The target is the flagellar secretion chaperone FliS from Desulfobulbaceae, and the sequence used here may be only one domain of it. FliS proteins bind newly made flagellin and keep it from assembling too early.

Target sequence: MNGYTNNYLANQVNTASPEQLMLMLYDGAVRFAALAIKAIEENDPEKRATYINKTYAILSEFSATLDYDQDAQLAENLDALYSYMQQQLMNASLKNDPEPVKEVKTMLSDLRQTWAQAIEQNKQEQQPVQEVNGTTRGKHEHHPLAVAM

The binder is a nanobody, a single antibody domain that usually grips its target through three loops, CDR1, CDR2 and CDR3. Its residues are numbered sequentially along the chain.

Starting nanobody sequence: QVQLVESGGGPVEAGGSLRLSCAASGRTFLILNMAWFRQAPGKEREFLSVLIWLVNSTSIADSVKGRFTMSRDPAKITVYLQMNGLKPEDTAVYYCAADLWGTGGDPDDPDGYDDWGQGTQVTVSS

Predicted structure:
């Protein structure tokens, strides 16, 4: 983890679960993407560079923490998704265009929601209480969260 | 963009079974959801099932629960709809759809899907 990301999380890391830390990184990335969009729209290239770089760095951390031993195909798919978002951030910087950053922000928000739902579902599966709806997922301990964390 | 190709439709006798396939190609890393819909003559497009690709989670519409199941082959980037106990009321064009990251949408709303296959006809005889 690079220096600015470490400082951003230092006080929160001591009390947060690994799942909470992942969601906090997504929340930070969404916020930095929003600030980058604002900077592009206000024609502020210094802030544009700052917030694009901060968003990019979080995506690099997500790629670096992938556990290929858990599920290599899922890890490859996540890496491709993170790399695509990084490409879009660079395109936005090169073209001074907020639209690729808006796409990245939406992708990060949707990923966060998907992970948050998986975290909640995993807590319910660890309790012996029956499922309450028709949603079906694998009942094995091989969980996508183990790949992404 | 993602391209979707359905197969496995055709005529079948009531009580019979079919397995539909939908192979995805192109920028498949963008797939958030893959879904099956059907449209009978004179009716609106009906949601049948959805698979959330990242977590391999499936949901089946109540109308077909117990008869239809959805699954995938991740190596082939393909989803399947296994249809058992087929009835004449199941006669329809069956569509595969993909919802991509970054575009949003409700999983059971056809308007929430970005890419669609051409459809495959299923005809269930009495």
């Amino acid at each position: 983890m690079n220096g600015y990301t470490n400082n951003y999380l230092a006080n929160q890391v001591n009390t947060a679960s690994p799942e909470q830390l992942m969601l906090m990184l997504y929340d930070g990335a969404v916020r930095f993407a929003a600030l980058a969009i604002k900077a592009i729209e206000e024609n502020d290239p210094e802030k544009r560079a700052t917030y694009i770089n901060k968003t990019y760095a979080i995506l690099s951390e997500f790629s670096a923490t992938l556990d290929y031993d858990q599920d290599a195909q899922l890890a490859e798919n996540l890496d491709a998704l993170y790399s695509y978002m990084q490409q879009q951030l660079m395109n936005a910087s090169l073209k001074n265009d907020p639209e690729p950053v808006k796409e990245v922000k939406t992708m990060l928000s949707d990923l966060r929601q998907t992970w948050a739902q998986a975290i909640e579902q995993n807590k319910q599966e660890q309790q012996p209480v029956q499922e309450v709806n028709g949603t079906t997922r694998g009942k094995h301990e091989h969980h996508p969260l183990a790949v992404a964390m | 963009q993602v391209q979707l190709v359905e197969s496995g439709g055709g005529p079948v006798e009531a009580g019979g079974s079919l397995r539909l396939s939908c192979a995805a190609s192109g920028r498949t890393f963008l797939i958030l959801n893959m879904a099956w819909f059907r449209q009978a003559p004179g009716k609106e497009r009906e949601f049948l099932s959805v698979l959330i690709w990242l977590v391999n989670s499936t949901s089946i519409a109540d109308s077909v629960k117990g008869r239809f199941t959805m699954s995938r082959d991740p190596a082939k980037i393909t989803v399947y709809l296994q249809m058992n106990g087929l009835k004449p009321e199941d006669t329809a064009v069956y569509y595969c759809a993909a919802d991509l990251w970054g575009t949003g949408g409700d999983p059971d709303d056809p308007d929430g899907y970005d890419d669609w296959g051409q459809g495959t006809q299923v005809t269930v005889s009495s």

The site lies on the target's helices. Its middle is greasy, with Leu74, Leu78, Leu81, Met107, Leu111 and Trp115. Around these sit polar residues such as Gln73, Asn77 and Gln117, the aromatic Tyr84, and two acids, Glu103 and Asp110.

In the starting model, the binder's Arg27, Phe29 and Leu30 (CDR1) gather around target Tyr84, with Phe29 also reaching Ala80 and Leu81. Leu54 and Val55 (CDR2) cover Thr114 and its neighbors. Trp101 (CDR3) rests against Leu81, Met107, Asp110 and Leu111. Framework Pro74 adds a backbone hydrogen bond to Gln73.

All structures and all gains, losses and ties described here are computed estimates, not measurements. Each design changes the parent sequence, meaning the best one so far.

## Leu54→Glu

This mutation puts an acid in the middle of CDR2. The design is predicted to bind far worse, so the parent sequence stays as it was. In the parent, Leu54 nestles against target Leu78, Thr114 and Trp115. With Glu54, the model no longer settles on a trustworthy binding position. A likely reason is that a negative charge is poorly suited to a greasy surface.

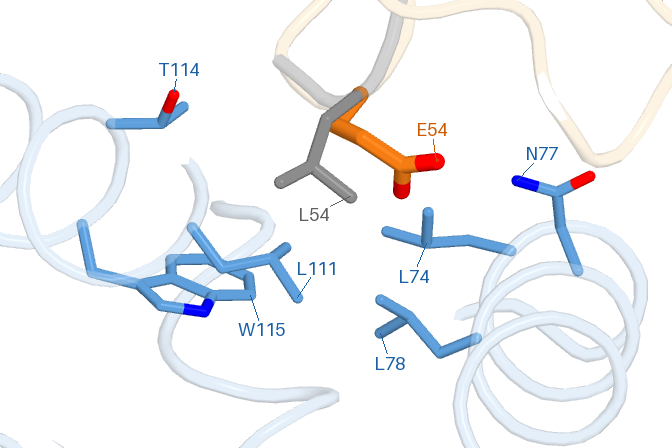
Leu54→Glu laid onto the earlier design's pose, with the old side chain in gray, the new one in orange and target residues including Leu78, Thr114 and Trp115 in blue. Only one of the repeated predictions is pictured each time, with dashes for its possible hydrogen bonds; a bond that most other predictions lack is treated as absent in the text.

## Phe29→Leu

Here a CDR1 aromatic becomes a smaller greasy residue. By the score, the design is far inferior to the parent sequence, which is kept. Phe29 sits against target Ala80, Leu81 and Tyr84; with Leu29, the predicted complex loses its definition. Leucine is still greasy, so the missing aromatic ring may be what matters.

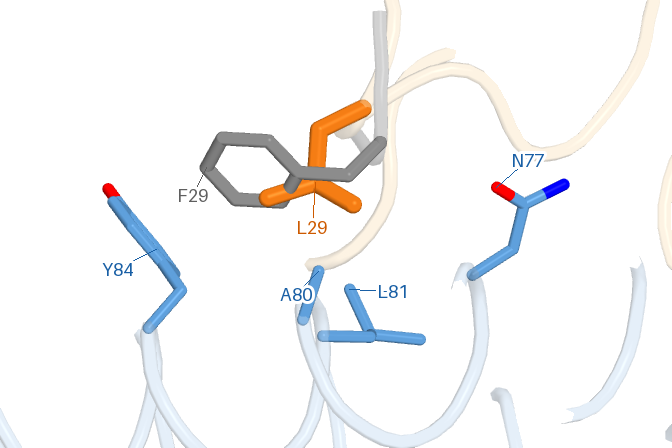
Phe29→Leu beside target Asn77, Ala80, Leu81 and Tyr84.

## Gly102→Asn

This mutation gives a CDR3 glycine a polar side chain. It is expected to hurt binding badly, and the parent sequence carries on unchanged. Gly102 only grazes target Glu103, Thr106, Met107 and Asp110, yet with Asn102 the model cannot place the binder reliably. Perhaps there is little room here for any side chain.

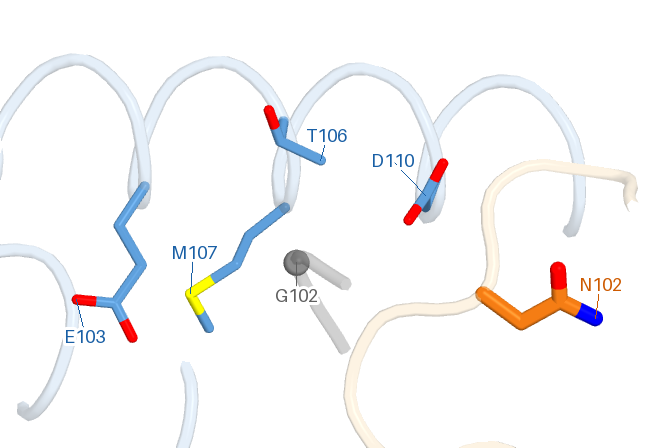
Gly102→Asn laid onto the earlier design's pose, near target Glu103, Thr106, Met107 and Asp110.

## Asp99→Lys

Also in CDR3, this mutation swaps a negative charge for a positive one. The design is predicted to bind better, and Lys99 joins the parent sequence. Neither Asp99 nor Lys99 has a lasting contact with the target, so the contacts don't explain the gain. One possibility is a longer-range effect of charge, since the site includes the acids Glu103 and Asp110.

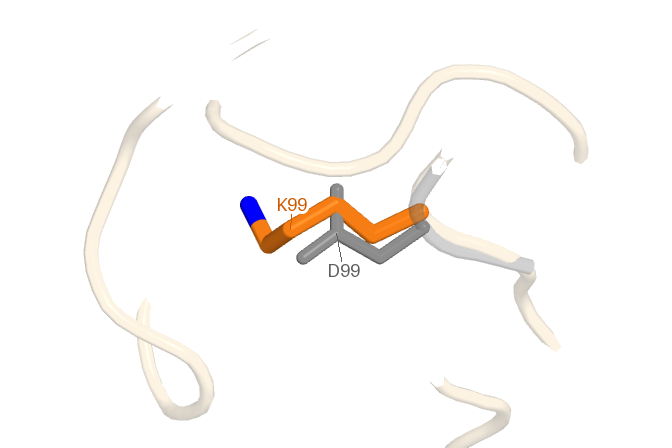
Asp99→Lys, with no target residue close enough to be drawn.

## Ser57→Ile

In CDR2, a small polar residue becomes a larger greasy one. The model rates this design more likely to bind than its parent, so Ile57 is carried forward. Ser57 had no steady partner on the target, whereas Ile57 lies against Gln117 and Gln121. Elsewhere, Leu32 now meets Asp110, Leu54 reaches Leu74 and Val55 touches Trp115. The extra greasy surface probably helps, though these other shifts may contribute.

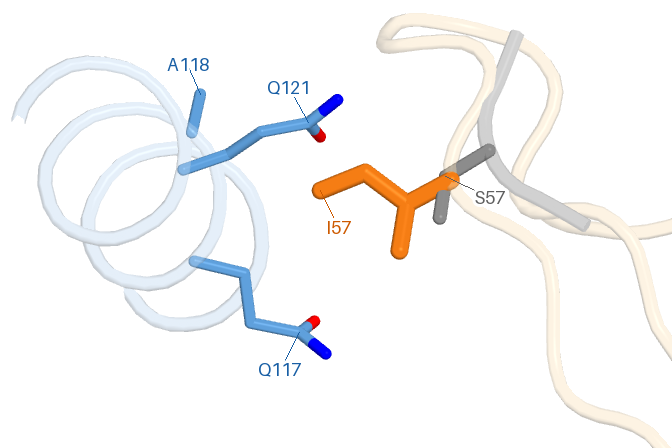
Ser57→Ile beside target Gln117, Ala118 and Gln121.

## Val55→Thr

This CDR2 mutation keeps the side chain's size roughly the same but adds a hydroxyl. The design scores about level with the parent sequence, which is retained. Val55 rests on target Thr114, Trp115, Ala118 and Pro144; Thr55 keeps only loose contact with Thr114, Ala118, Pro144 and Arg137. Leu54 also lets go of Leu74. The similar size may explain why so little changes in the ranking.

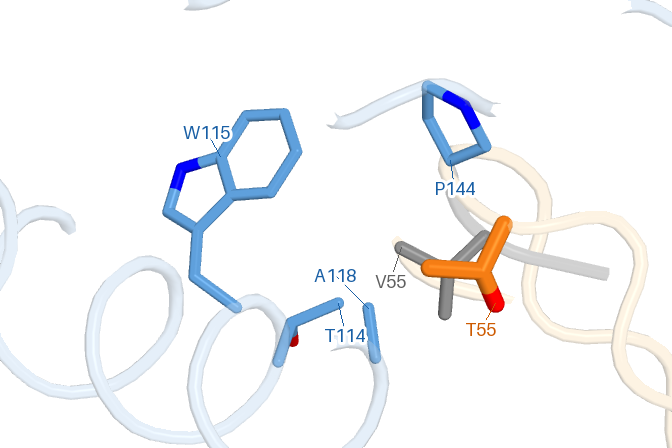
Val55→Thr beside target Thr114, Trp115, Ala118 and Pro144.

## Ile52→Val

Another CDR2 mutation, this one trims a greasy side chain slightly. It is expected to make no real difference, and the parent sequence stays. Ile52 sits at the edge of the contact, brushing target Thr114 and Gln117, and Val52 does the same. Leu54 again loses Leu74, apparently at little cost. Such a small change at a lightly used position would be easy to absorb.

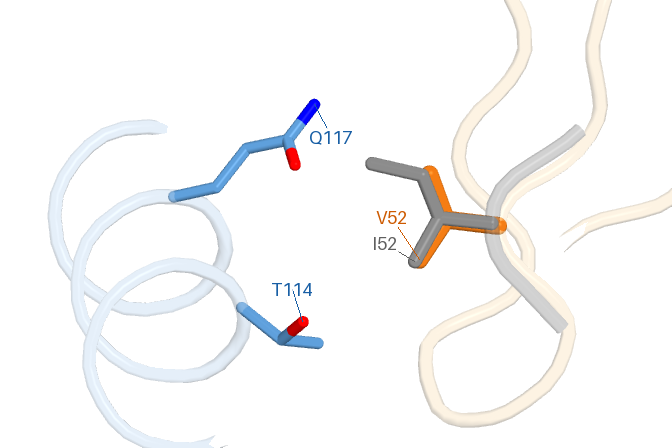
Ile52→Val near target Thr114 and Gln117.

## Ile57→Val

The same small trim is now made at position 57, where Ile57 covers target Gln117 and Gln121. This design is less likely to bind, by the model, and Ile57 is kept. Val57 leaves both glutamines and leans on Thr135 instead. The contacts from Leu32 to Asp110, Leu54 to Leu74 and Val55 to Trp115 disappear too. The shorter side chain may simply not fill the space as well.

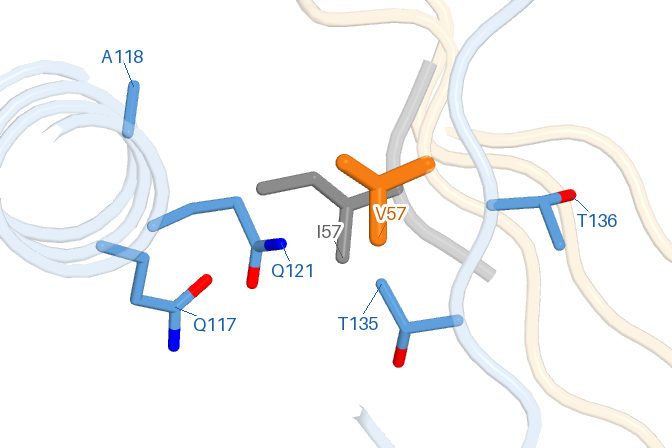
Ile57→Val near target Gln117, Ala118, Gln121, Thr135 and Thr136.

## Leu54→Trp

Position 54 now receives a large aromatic in place of leucine. The design is predicted to bind far worse, and the parent sequence remains in place. Leu54 touches target Leu74, Leu78, Thr114 and Trp115, while Trp54 keeps only the two leucines. The binder's Trp101 loses Thr114 as well. Tryptophan is greasy enough for this surface, so its bulk is the likelier problem.

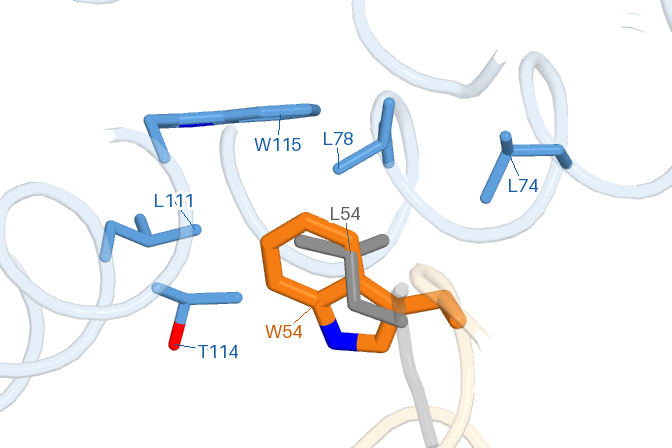
Leu54→Trp beside target Leu74, Leu78, Leu111, Thr114 and Trp115.

## Ile52→Tyr

This mutation brings a bulky aromatic with a hydroxyl to position 52. By the score it is inferior, so Ile52 stays. The old side chain brushes target Thr114 and Gln117; Tyr52 grazes only Gln117. Nearby, Leu54 gives up Leu74 and Thr114. The smaller Val52 was tolerated, which suggests that added size is what disturbs this edge of CDR2.

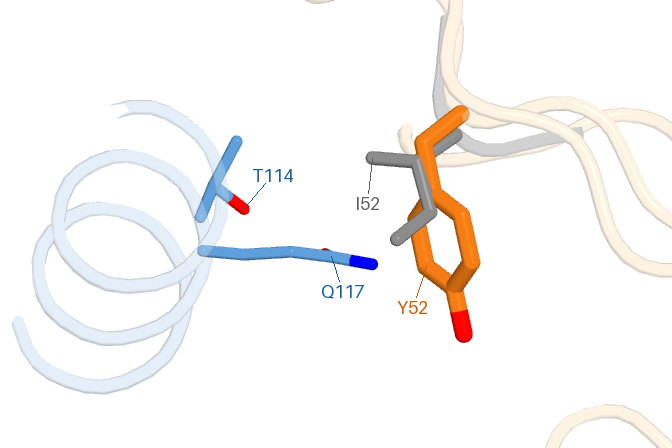
Ile52→Tyr near target Thr114 and Gln117.

## Ile57→His

Here a polar ring replaces the greasy Ile57. The mutation is expected to hurt, and the parent sequence is unchanged. Ile57 lies along target Gln117 and Gln121, but His57 makes only light contact with Gln121. The same three contacts made by Leu32, Leu54 and Val55 vanish as in the valine design. Histidine's polarity probably makes it a poorer cover for this patch.

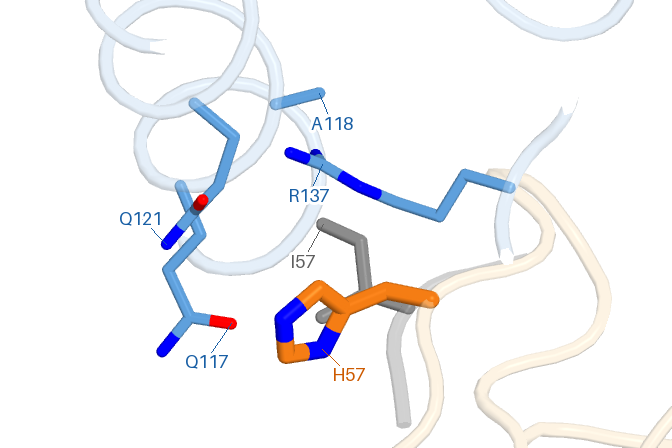
Ile57→His near target Gln117, Ala118, Gln121 and Arg137.

## Phe29→Tyr

This CDR1 mutation keeps the aromatic ring and adds a hydroxyl. The result is a tie with the parent sequence, which is kept. Phe29 touches target Ala80, Leu81 and Tyr84; Tyr29 holds on to Ala80 and Tyr84. Leu32 loses Asp110 and Leu54 loses Leu74. Since leucine fared far worse here, the shared ring is a plausible reason that tyrosine holds level.

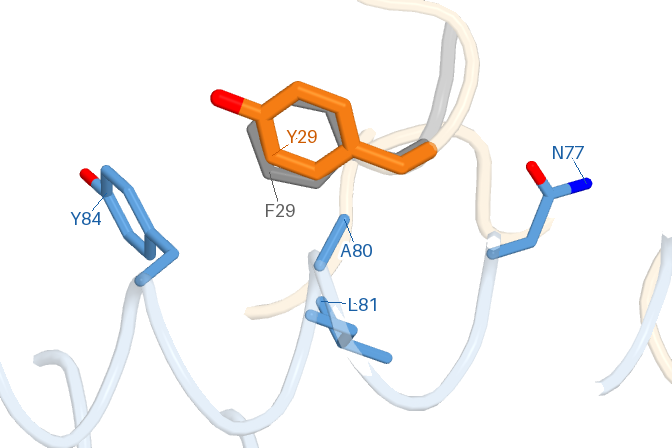
Phe29→Tyr beside target Asn77, Ala80, Leu81 and Tyr84.

## Gly102→Asp

Glycine 102 now gains an acidic side chain. The design is predicted to bind far worse, and Gly102 is retained. In the parent, the backbone of Gly102 hydrogen-bonds to target Asp110. That bond is gone in the new model, and Asp102 sits against Glu103, another acid. Leu54 loses Thr114 and Trp115, and Trp101 loses Thr114. Repulsion between like charges probably adds to the crowding suspected with asparagine.

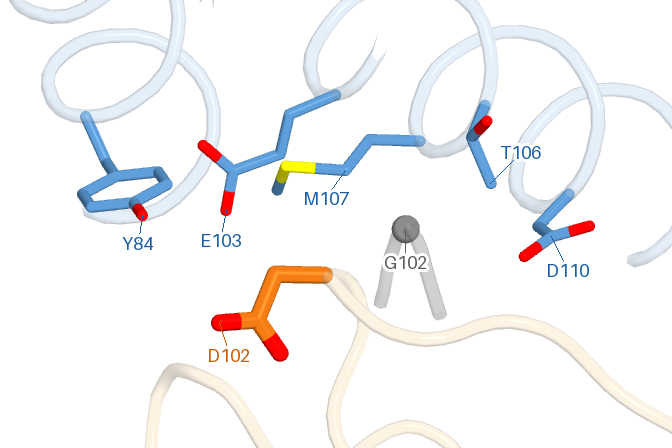
Gly102→Asp near target Tyr84, Glu103, Thr106, Met107 and Asp110.

## Leu54→Phe

A medium-sized aromatic is placed at position 54. The model makes this design less likely to bind than its parent, so Leu54 stays. Phe54 keeps target Leu74 and Leu78 and picks up Asn77 and Leu81, but it leaves Thr114 and Trp115. The number of neighbors is not the issue, then. As with tryptophan, a flat ring may suit this spot less well than compact leucine.

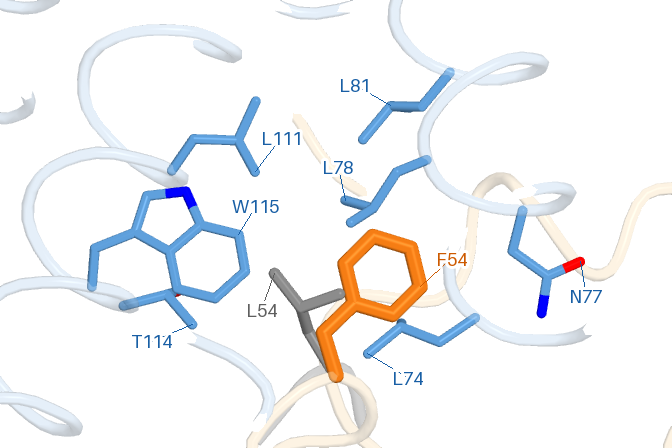
Leu54→Phe beside target Leu74, Asn77, Leu78, Leu81, Leu111, Thr114 and Trp115.

## Trp101→Tyr

In CDR3, the largest aromatic gives way to a smaller one with a hydroxyl. This design is superior by the score, and Tyr101 enters the parent sequence. Trp101 touches target Leu81, Met107, Asp110, Leu111 and Thr114; Tyr101 keeps all but Thr114. The backbone of Phe29 also gains a hydrogen bond to Asn77. Tyrosine may offer enough ring for the greasy residues while being better suited to the polar edge.

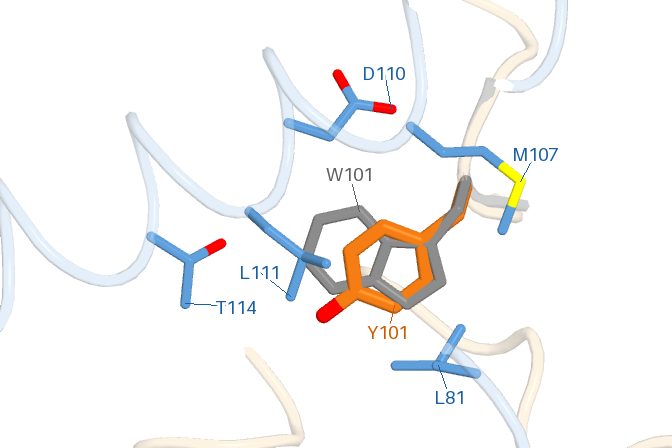
Trp101→Tyr beside target Leu81, Met107, Asp110, Leu111 and Thr114.

## Leu32→Ile

This CDR1 mutation only moves a branch in a greasy side chain. Even so, it is predicted to bind far worse, and Leu32 is kept. Both Leu32 and Ile32 lie against target Asp110, so the contacts don't account for the drop. The different shape may disturb the binder's own loop, but the model doesn't show this directly.

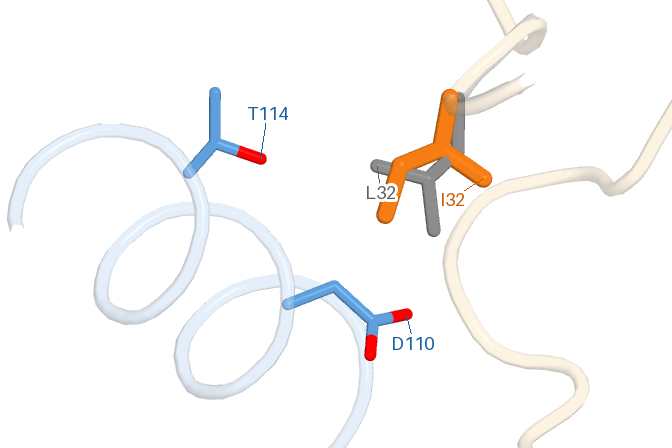
Leu32→Ile near target Asp110 and Thr114.

## Val55→Ile

Position 55 gets a slightly longer greasy side chain. The design comes out even with the parent sequence, which stays. Ile55 keeps all of Val55's target contacts, Thr114, Trp115, Ala118 and Pro144, and adds Gln117. Meanwhile, Ile57 loses its own hold on Gln117. One greasy contact seems to replace another, which would fit a neutral result.

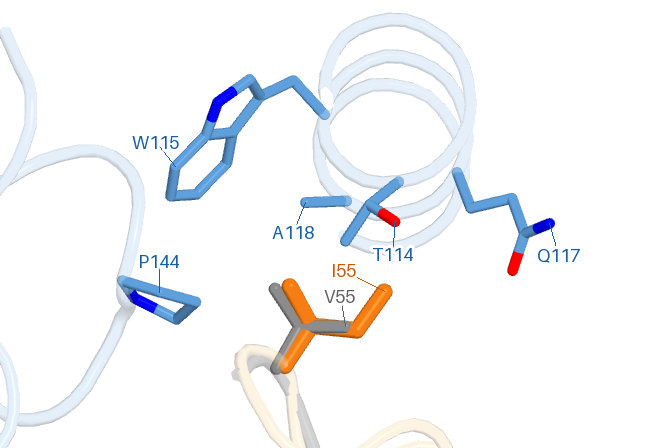
Val55→Ile beside target Thr114, Trp115, Gln117, Ala118 and Pro144.

## Gly102→Ile

Glycine 102 is now given a greasy, branched side chain. It is expected to hurt binding severely, and Gly102 stays. The backbone hydrogen bond to target Asp110 is lost, and Ile102 merely skims Glu103. Asn56 gains a hydrogen bond to Glu141, which doesn't rescue the design. Polar, charged and greasy side chains have all failed here, so lack of space is the simplest shared explanation.

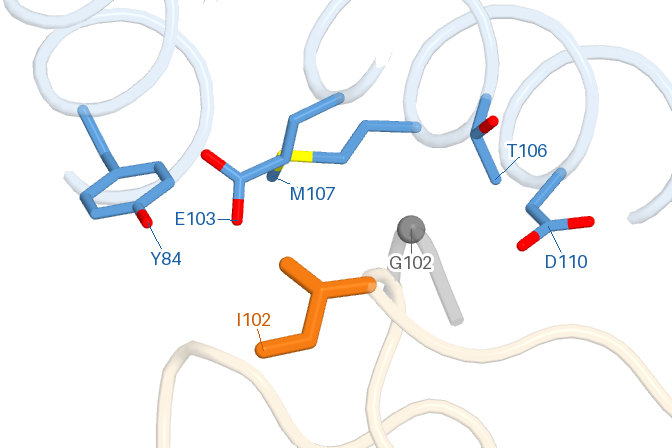
Gly102→Ile near target Tyr84, Glu103, Thr106, Met107 and Asp110.

## The best design

The best design carries Lys99, Ile57 and Tyr101 together, and is predicted to bind far better than the starting nanobody. The model is confident of its interface.

Final nanobody sequence: QVQLVESGGGPVEAGGSLRLSCAASGRTFLILNMAWFRQAPGKEREFLSVLIWLVNITSIADSVKGRFTMSRDPAKITVYLQMNGLKPEDTAVYYCAAKLYGTGGDPDDPDGYDDWGQGTQVTVSS

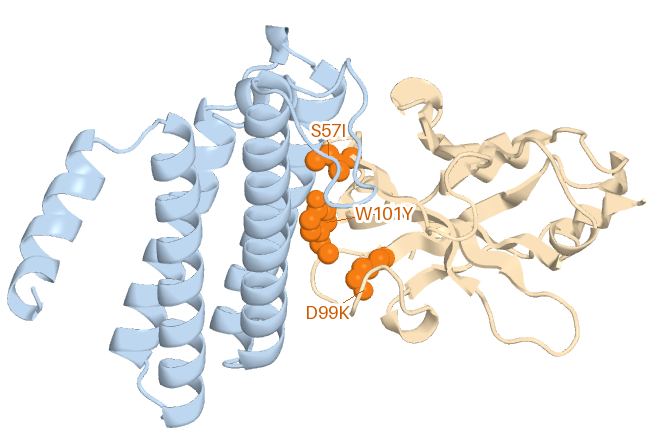
The whole final complex, with the target in pale blue, the binder in pale orange and the side chains that differ from the start as orange spheres.

## What this target wants from a binder

The predictions favor a greasy, well-fitted surface across the helices. Position 54 wants leucine: an acid is far worse, and the larger aromatics lose ground too. Position 29 wants an aromatic ring, with phenylalanine and tyrosine about equal and leucine far behind. At 101, tyrosine improves on tryptophan against Leu81, Met107, Asp110 and Leu111.

Isoleucine is the best of four residues tried at 57, where it covers Gln117 and Gln121; serine, valine and histidine all rank lower. Position 55 is forgiving, since valine, threonine and isoleucine score alike. Position 52 accepts isoleucine or valine but not bulky tyrosine.

Position 102 should stay glycine, whose backbone can bond to Asp110. Leucine is best kept at 32, and lysine is preferred to aspartate at 99, though the contacts explain neither preference. Above all, the predictions advise against acids facing the greasy center or Glu103, and against extra bulk where the fit is already close.